# Building an antibody against a greasy helix and its neighboring strand

The problem at this site was one of mixed chemistry. The target, UPF0102 protein HOJ77_03100 from Bacteria, offered a helix with a greasy strip, and beside it a strand with exposed backbone. Charged residues of both signs sat around them. A binder had to bury the grease, pair with the strand, and leave no charge badly matched.

Everything here, structures and outcomes alike, came from computation and not from the bench, so real binding may differ.

Target sequence: MAKHNKLGKDGELIAFMVLQRDGYNILQTNWKFQKAEVDIIAQKDGFLIFIEVKTRGSKKFGNPSDSIDKKKISLYKDAVEGYLEQYPSELEVRFDVVNIIIGKDETEIEHIPNAF

The starting binder was an antibody Fv, with heavy chain HC and light chain LC, each numbered straight along its sequence.

Starting binder: VH: QVQLVQSGAEVKKPGSSVKVSCKASGGTSGASTLSWVRQAPGQGLEWMGWIIPIVGVINYAQKFQGRVIITADESSNTAYMELNSLKSEDTAVYYCAKDLNGFKIYSSDQPNKKYEIWGQGTMVTVSS VL: DIVLTQTPLSLPVSLGDQASISCRSSQSLVTSNGNTYLHWYLQKPGQSPKLLIYKVSNRASGVPDRFSGSGSGTDFTLKISRVEAEDLGVYFCSQEFRSFRFTFGAGTKLELK

In silico complex, binder last:
Amino acid sequence: MAKHNKLGKDGELIAFMVLQRDGYNILQTNWKFQKAEVDIIAQKDGFLIFIEVKTRGSKKFGNPSDSIDKKKISLYKDAVEGYLEQYPSELEVRFDVVNIIIGKDETEIEHIPNAF
Amino acid sequence: QVQLVQSGAEVKKPGSSVKVSCKASGGTSGASTLSWVRQAPGQGLEWMGWIIPIVGVINYAQKFQGRVIITADESSNTAYMELNSLKSEDTAVYYCAKDLNGFKIYSSDQPNKKYEIWGQGTMVTVSS
Amino acid sequence: DIVLTQTPLSLPVSLGDQASISCRSSQSLVTSNGNTYLHWYLQKPGQSPKLLIYKVSNRASGVPDRFSGSGSGTDFTLKISRVEAEDLGVYFCSQEFRSFRFTFGAGTKLELK
């Protein structure tokens, strides 16, 4: 049995596909630094972009939250510092969310730049 | 270079079902979407749905929900569209189309341009 | 579902003419990420549709620069600066606003006078 759920893994693959389709240069996936795990790190249009993917299985259980809790935001900021120490960059940093709902007969995808 | 080859023309009676195949040749690369689109004679294009074959995730057009089943067999690089409860209004050419944005799931190499390929079309005629 | 209305439905031209085709969406196609997923296809007689323009203004590979796309929000235009015989056929706009749910306009037939 995989160590992470299939729904979340499928969502991350879909987010990857959407970003590539829109011309994002994917630099890392599932990148870990200390306690932080960043789903996708990409660059485009002068931005270095750290992306959180949120996936749910049905609209019946509500939409994925657009908000990210403060502890997660703090971990993402730590991840940025760690990343830039390893991969120096002049690019402006941006934080995005990709919300995904995978239903039986339909799938919804929303990319929200500057979400946090 | 990927090509999409569809199954041959079919003649069906009302109330029956049809299953059209779409085989990708020239590669089994990455995650991509495969869509089904139909065109009645002298009419415009209607999107029916898509599938992401590698994970089996589906999105159907509302008009076809309940009548269409889209599946994929990764081992044969073939996708299928089954349309049930056929009516004369379902007489059309059925196309598969694949978005080839150069996705490589395990690599950062990717094209910067949109590529899209279409199958040759499959004529389905529904008549009594 | 988003409705795309194309005008005109038929566009008679002479070779060398400039041609302009309009596509209007029932709602704004601007997404949260700033992209507008409005595309144009050409279908020549007896052939499968082929992608011509993607995301409003980007020419697909191999498309001549006499084709240009423009527009924003709900109003979009495809222009051909000088029509050639190979450009004759039916032009469709399409959209995949959020979640890749596609719709097509009814088409514009570009034909000789």
């Amino acid at each position: 049995m995989a160590k992470h759920n299939k729904l979340g893994k499928d969502g991350e693959l879909i987010a990857f596909m959407v970003l590539q389709r829109d011309g994002y240069n994917i630099l890392q996936t599932n990148w870990k630094f200390q306690k932080a795990e960043v789903d996708i790190i990409a660059q485009k249009d002068g931005f270095l972009i750290f992306i959180e993917v949120k996936t749910r299985g049905s609209k019946k259980f509500g939409n994925p939250s657009d908000s990210i809790d403060k502890k997660k935001i703090s971990l993402y900021k730590d991840a940025v510092e760690g990343y830039l120490e390893q991969y120096p960059s002049e690019l402006e940093v941006r934080f995005d969310v990709v919300n995904i709902i995978i239903g039986k007969d339909e799938t919804e995808i929303e990319h929200i730049p500057n979400a946090f | 270079q990927v090509q999409l080859v569809q199954s041959g023309a079919e003649v069906k009676k009302p109330g029956s079902s049809v299953k059209v195949s779409c085989k990708a040749s020239g590669g089994t690369s990455g995650a991509s979407t495969l869509s089904w689109v139909r065109q009645a004679p002298g009419q415009g294009l209607e999107w029916m749905g898509w599938i992401i074959p590698i994970v089996g995730v589906i999105n159907y057009a509302q008009k076809f929900q309940g009548r269409v089943i889209i599946t994929a067999d990764e081992s044969s690089n073939t996708a299928y569209m089954e349309l049930n409860s056929l009516k004369s209004e379902d007489t059309a050419v059925y196309y598969c189309a694949k978005d080839l944005n150069g996705f490589k799931i395990y690599s950062s190499d990717q094209p910067n341009k949109k590529y899209e390929i279409w199958g040759q079309g499959t004529m389905v005629t529904v008549s009594s | 579902d988003i409705v795309l209305t194309q005008t005109p439905l038929s566009l008679p031209v002479s070779l060398g003419d400039q041609a302009s085709i309009s596509c209007r969406s029932s709602q704004s196609l601007v997404t949260s990420n700033g992209n507008t997923y409005l595309h144009w296809y050409l279908q020549k007689p007896g052939q499968s549709p082929k992608l011509l323009i993607y995301k409003v203004s980007n020419r697909a590979s191999g498309v001549p620069d006499r084709f240009s796309g423009s527009g924003s929000g709900t109003d979009f235009t495809l222009k051909i600066s000088r029509v050639e015989a190979e450009d004759l056929g039916v032009y469709f706009c399409s959209q995949e606003f959020r979640s890749f749910r596609f719709t097509f306009g009814a088409g514009t037939k570009l034909e000789l006078k």

In the starting model, HC A31, I52, V55 and V57 covered target helix residues D10, L13, I14 and M17. HC I58, N59 and Y60 hydrogen-bonded along target D105 and T107. HC D99 and LC E96 formed salt bridges with target R21, and LC R101 formed one with target E106. LC F100 packed on target V18, R21 and I109.

## Trial 1: HC F103->Q

HC F103, in CDR-H3, packed on target M17 and Q20. The mutation replaced its aromatic ring with a polar amide.

Evaluated HC F103->Q. This binder was predicted to bind more strongly than the running best, and it was carried forward. Q103 made no steady contact with the target. The contacts therefore don't explain the gain, but the ring's packing was evidently not needed in the model.

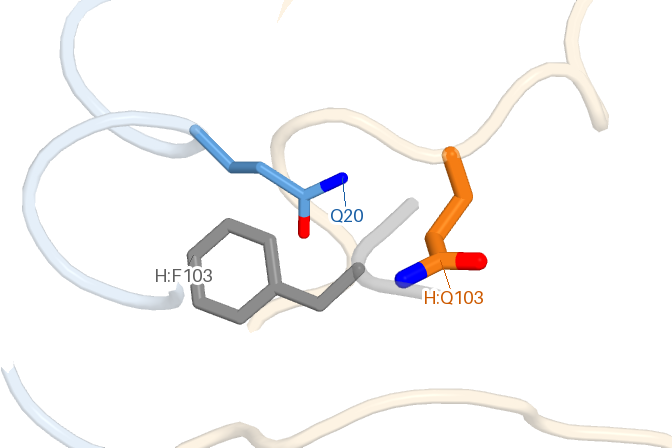
HC F103->Q near target Q20, with the old side chain in gray, the new one in orange and the target in blue; the old binder is laid onto the new pose. Each close-up shows one of several predicted models, with close polar atoms joined by dashes; a bond that most other predictions lack is treated as absent in the text.

## Trial 2: HC V57->L

HC V57, in CDR-H2, packed on target I14 and I102, between helix and strand. Leucine kept the greasy character but was larger.

Taken on its own, HC V57->L appeared, in the prediction, to disfavor binding strongly, and the running best stayed as it was. The model no longer settled on a reliable placement for the binder. Since both residues are greasy, the likelier problem was size: there may have been no room for a bulkier side chain.

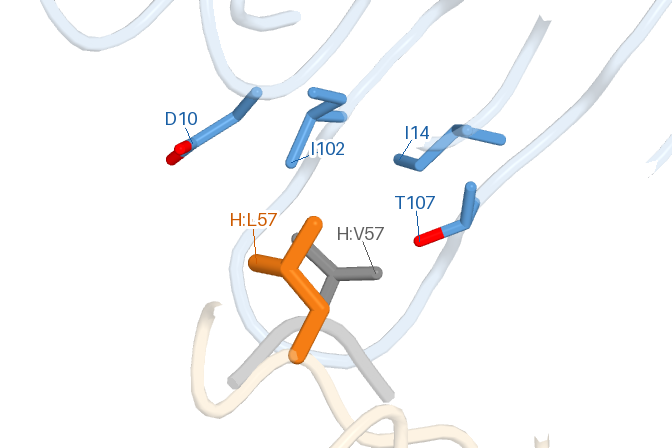
HC V57->L with target D10, I14, I102 and T107.

## Trial 3: LC N33->A

LC N33, in CDR-L1, hydrogen-bonded to target D22 and H111 and packed on H111 and P113. Alanine could keep some packing but none of the side-chain hydrogen bonds.

With LC N33->A in place, the binder was predicted to outperform the running best, and it became the new one. A33 still packed on target H111 and P113. Elsewhere, HC W50 gained packing on I109, and HC N59 on T107. Perhaps a small nonpolar side chain suited this spot better than an amide whose polar groups had to be satisfied.

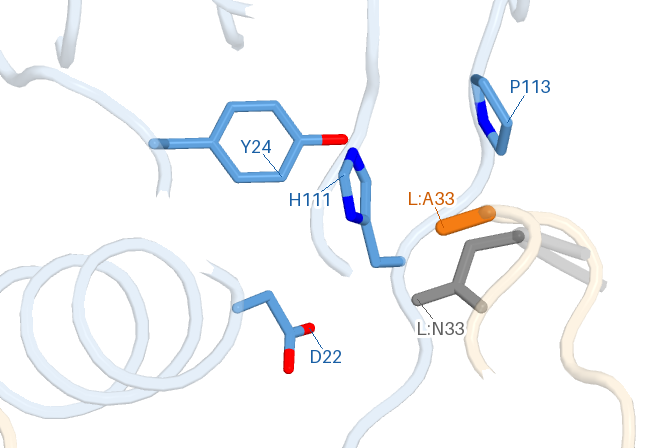
LC N33->A with target D22, Y24, H111 and P113.

## Trial 4: LC Y37->H

LC Y37, in CDR-L1, hydrogen-bonded to target D22. Histidine is smaller but can also hydrogen-bond.

Evaluated LC Y37->H. This binder was predicted to bind more weakly than the running best, and the mutation was dropped. H37 kept the bond to D22 and added a hydrogen bond and packing to R21. Meanwhile, HC D99 lost its salt bridge with R21, and HC W50 lost its packing on I109. Losing an attraction between opposite charges may have outweighed the new local contacts.

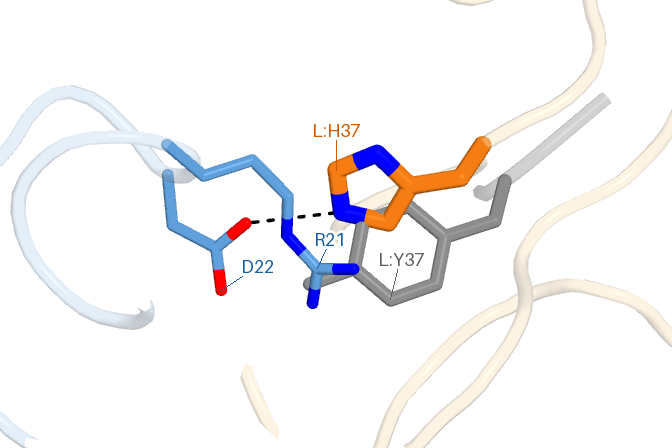
LC Y37->H with target R21 and D22.

## Trial 5: HC N101->G, LC A33->N, LC Y37->F, LC F102->Y

Four mutations arrived together. HC N101 packed on target R21, LC A33 on H111 and P113, and LC Y37 hydrogen-bonded to D22. LC F102 had no steady target contact. A33->N restored the starting residue.

Taken on its own merits, this set appeared, in the prediction, to disfavor binding strongly, and the running best stood. G101 and Y102 made no steady contact. N33 regained a hydrogen bond to H111, while F37 packed on R21 but lost the bond to D22, as expected for a ring without a hydroxyl. LC N35 also lost its bond to D22. The blame can't be divided among the four.

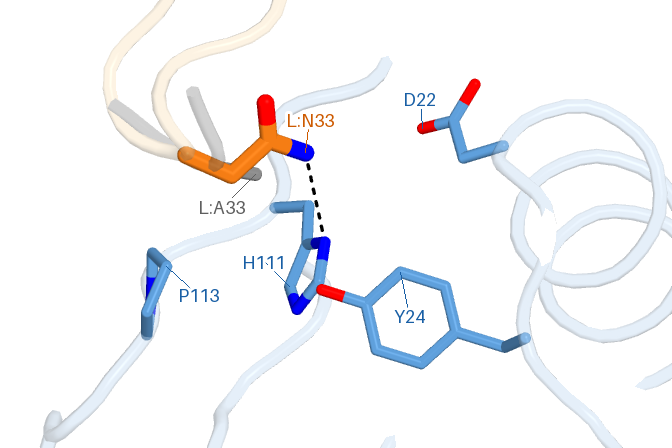
LC A33->N with target D22, Y24, H111 and P113.

## Trial 6: HC S32->V, HC V57->L, HC G102->N, LC S99->M

HC S32 and G102 made only slight contact with target M17 and Q20. HC V57 packed on I14, I102 and T107. LC S99 packed on E108, and its side chain hydrogen-bonded to the backbone of I109.

With all four in place, the binder was predicted to underperform the running best by a wide margin, and none was kept. No reliable pose emerged, so there were no new contacts to read. V57->L had fared just as badly alone, which may be enough to account for this; the other three remained untested as individuals.

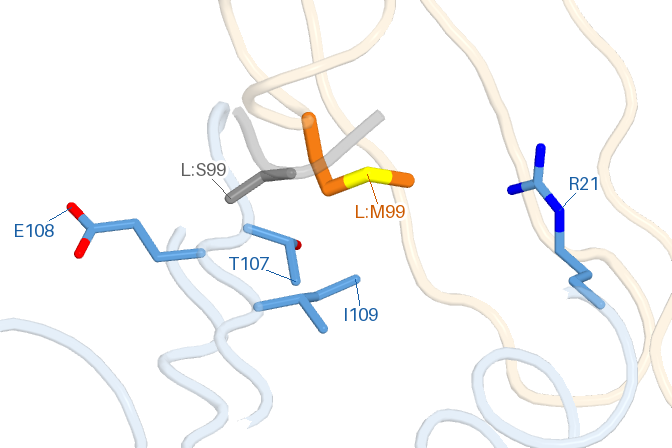
LC S99->M with target R21, T107, E108 and I109, the variant laid onto the earlier design's pose.

## Trial 7: LC S32->V

LC S32, in CDR-L1, lightly touched target H111 and P113. Valine replaced its hydroxyl with a greasy branch.

Evaluated LC S32->V. This binder was predicted to bind more weakly than the running best, which was retained. V32 packed on P113, but LC A33 lost its packing on H111, HC T33 lost M17, and HC W50 lost I109. The local gain in greasy contact apparently didn't repay those scattered losses.

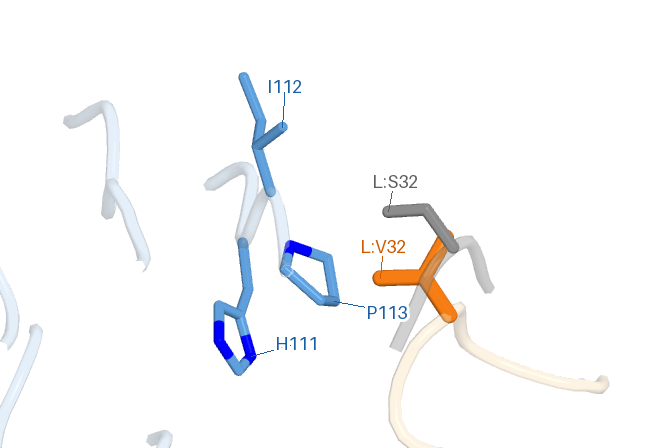
LC S32->V with target H111, I112 and P113.

## Trial 8: HC V55->I, HC I58->V, HC S108->K, LC F102->T

HC V55, in CDR-H2, packed on target D10 and L13. HC I58 hydrogen-bonded through its backbone to T107. HC S108 and LC F102 had no steady target contact.

Taken as a group, these mutations appeared, in the prediction, to favor binding, and all four were carried forward. I55 kept its contacts and added I14. V58 kept a backbone hydrogen bond to T107 and packed on D105. HC A31 and I54 now packed on L13, while K108 and T102 still touched nothing steadily. The larger isoleucine at 55 may have helped by covering more of the greasy helix, but no variant isolated it.

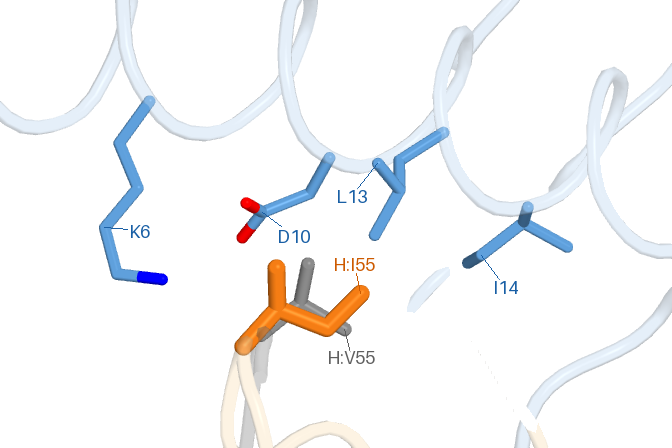
HC V55->I with target K6, D10, L13 and I14.

## Trial 9: HC I54->V

HC I54, in CDR-H2, packed on target L13. Valine is also greasy, only slightly smaller.

With HC I54->V in place, the binder was predicted to match the running best, so there was no reason to replace it. V54 made only light contact with L13. That contact was probably a minor one, since trimming it cost little.

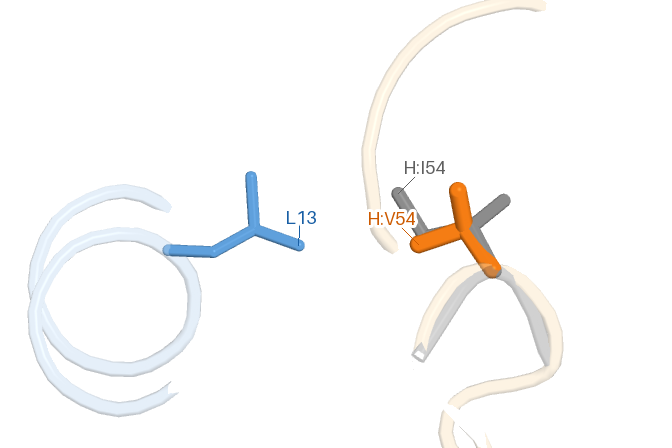
HC I54->V with target L13.

## Trial 10: HC V58->A, HC N59->Q, LC S32->Y, LC F100->Y

HC V58 packed on target D105 and hydrogen-bonded through its backbone to T107. HC N59 packed on E106 and T107, its side chain hydrogen-bonding to the backbone of T107. The side chain of LC S32 now hydrogen-bonded to the backbone of H111, and LC F100 packed on V18, R21 and I109.

Evaluated as a set, this binder was predicted to bind much more weakly than the running best, and the set was rejected. The model gave no trustworthy pose. All four positions touched the target, so any of them could have done the damage.

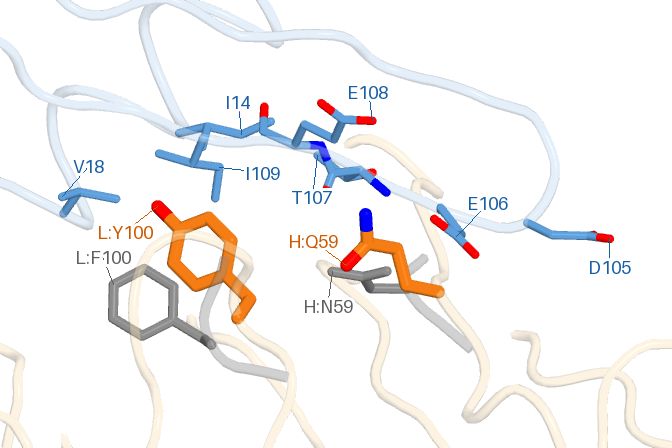
LC F100->Y and HC N59->Q with target I14, V18, D105, E106, T107, E108 and I109, the variant laid onto the earlier design's pose.

## Trial 11: LC E96->G

LC E96, in CDR-L3, formed a salt bridge with target R21. Glycine has no side chain to offer.

Taken on its own, LC E96->G appeared, in the prediction, to disfavor binding strongly, and E96 stayed. The binder's placement became unreliable. The likely reason is charge: R21 lost a negative partner.

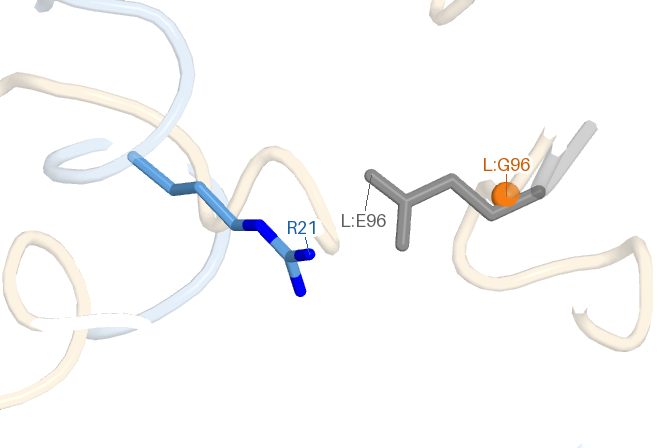
LC E96->G with target R21, the variant laid onto the earlier design's pose.

## Trial 12: HC S32->I

HC S32, in CDR-H1, only grazed target M17. Isoleucine was much larger and greasy.

With HC S32->I in place, the binder was predicted to underperform the running best by a wide margin, and serine was kept. I32 made no steady contact. HC T33 lost M17, V57 lost I14, and D99 lost its salt bridge with R21. The bulkier side chain may have disturbed its neighbors.

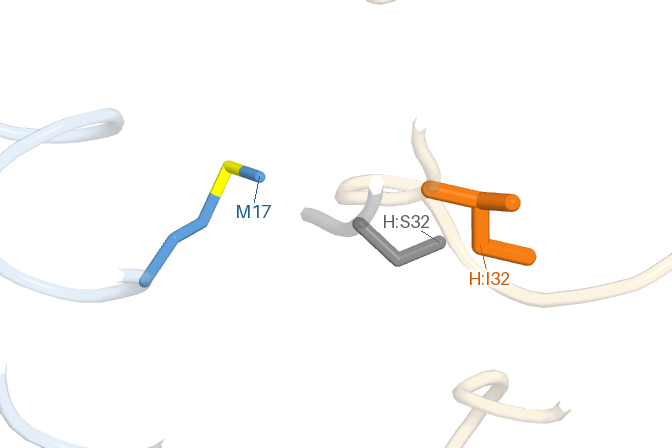
HC S32->I with target M17.

## Trial 13: HC K113->T

HC K113, in CDR-H3, had no steady target contact. Threonine removed its positive charge.

Evaluated HC K113->T. This binder was predicted to bind about as strongly as the running best, which remained in place. T113 touched nothing steadily either, which fits a position that takes little part in the interface.

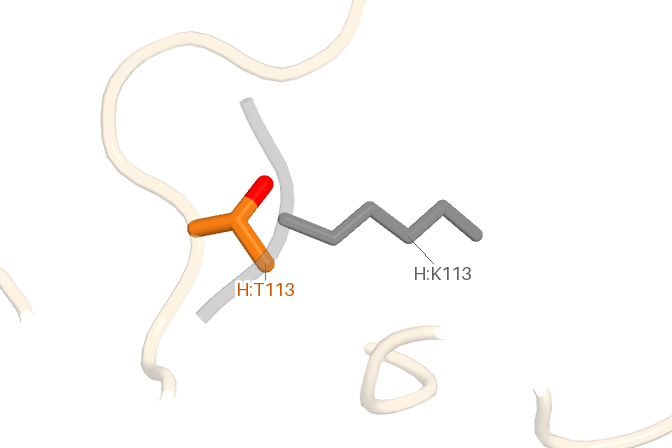
HC K113->T, with no target residue close enough to be drawn.

## Trial 14: LC F100->R

LC F100, in CDR-L3, packed on target V18, R21 and I109. Arginine exchanged a greasy ring for a positive charge.

Taken on its own, LC F100->R appeared, in the prediction, to disfavor binding strongly, and F100 stayed. No dependable pose resulted. A positive charge was probably a poor match for greasy V18 and I109, and for R21, which carries the same charge.

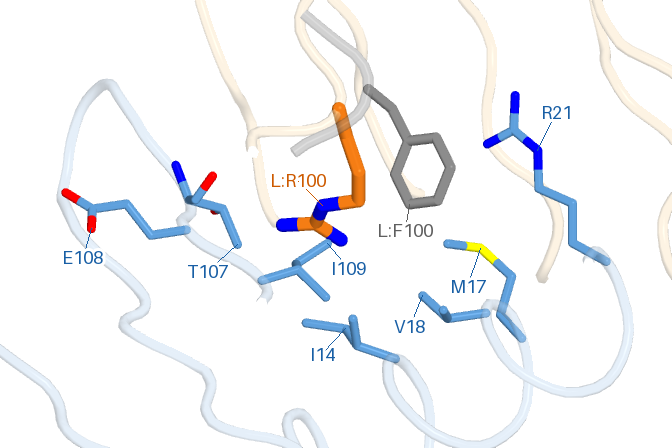
LC F100->R with target I14, M17, V18, R21, T107, E108 and I109, the variant laid onto the earlier design's pose.

## Trial 15: HC I52->E, HC D99->G, LC S32->R, LC N35->Y

HC I52 packed on target I14 and M17, and HC D99 held a salt bridge with R21. LC S32 hydrogen-bonded to the backbone of H111, while LC N35 hydrogen-bonded to D22 and packed on it.

With these four in place, the binder was predicted to underperform the running best by a wide margin, and all were discarded. R32 formed salt bridges with D66 and E110, and Y35 packed on D22 and Y24. E52 still touched L13 and I14, but G99 touched nothing steadily, and LC R101 lost its salt bridge with E106. New salt bridges evidently didn't rescue the set; a charge at 52, against greasy helix residues, may have been part of the trouble.

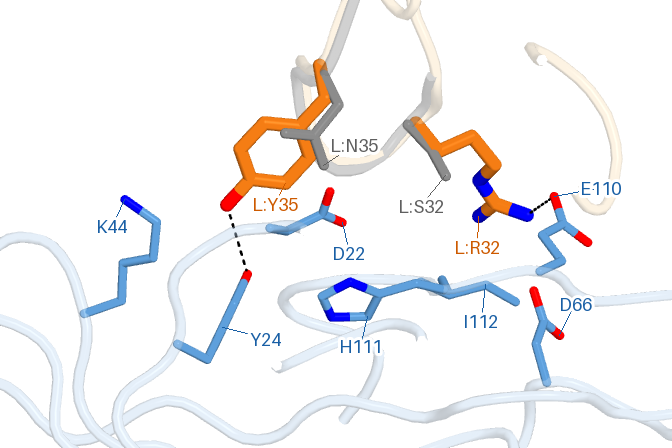
LC S32->R and LC N35->Y with target D22, Y24, K44, D66, E110, H111 and I112.

## Trial 16: HC S32->G

HC S32 was again the residue grazing target M17. Glycine removed its side chain altogether.

Evaluated HC S32->G. This binder was predicted to bind more weakly than the running best, and serine stayed. G32 still lightly touched M17, but neighboring HC A31 lost its packing there. Glycine's extra flexibility may have loosened the loop.

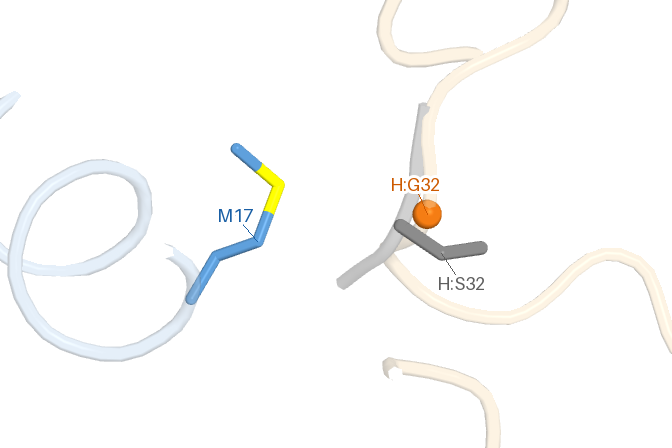
HC S32->G with target M17.

## The overall best

The overall best was the binder from trial 8. It carried HC F103->Q, V55->I, I58->V and S108->K, with LC N33->A and F102->T, and was predicted to bind far more strongly than the start.

Final binder: VH: QVQLVQSGAEVKKPGSSVKVSCKASGGTSGASTLSWVRQAPGQGLEWMGWIIPIIGVVNYAQKFQGRVIITADESSNTAYMELNSLKSEDTAVYYCAKDLNGQKIYSKDQPNKKYEIWGQGTMVTVSS VL: DIVLTQTPLSLPVSLGDQASISCRSSQSLVTSAGNTYLHWYLQKPGQSPKLLIYKVSNRASGVPDRFSGSGSGTDFTLKISRVEAEDLGVYFCSQEFRSFRTTFGAGTKLELK

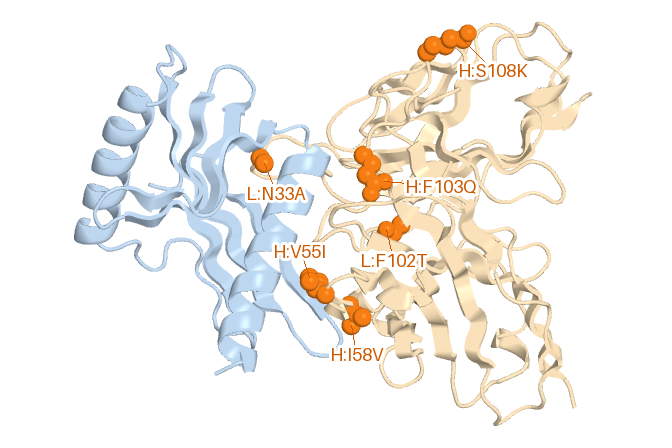
The whole final complex, with the target in pale blue, the binder in pale orange and the side chains that differ from the start as orange spheres.

## What this target wants from a binder

Against the helix, the predictions favored greasy side chains of the right size. HC I52, I54, I55 and V57 covered target L13, I14 and M17. Leucine at 57 was strongly disfavored, while 54 accepted isoleucine or valine. Isoleucine at 55 came in a favorable group, so its own share is unknown. HC 32 favored serine over both isoleucine and glycine, though its slight contact doesn't show why.

Around target R21, the predictions favored negative charge. LC E96 had the clearest support; HC D99 made the same kind of salt bridge but was replaced only within a group. LC F100 called for a greasy aromatic, and arginine there was strongly disfavored. LC Y37, bonded to D22, was favored over histidine.

Along the strand, the working pattern was hydrogen bonding by HC V58, N59 and Y60 and by LC S99, with LC R101 opposite E106. These residues were changed only in groups or not at all, so keeping them is the cautious reading. At LC 33, next to H111 and P113, small alanine was favored over asparagine, and at LC 32, serine over valine.

What to avoid, then, is extra bulk at HC 57, a positive charge at LC 100, and loss of the negative charge at LC 96. HC 103 did better in the model without its aromatic ring, and HC 113 looked free to vary.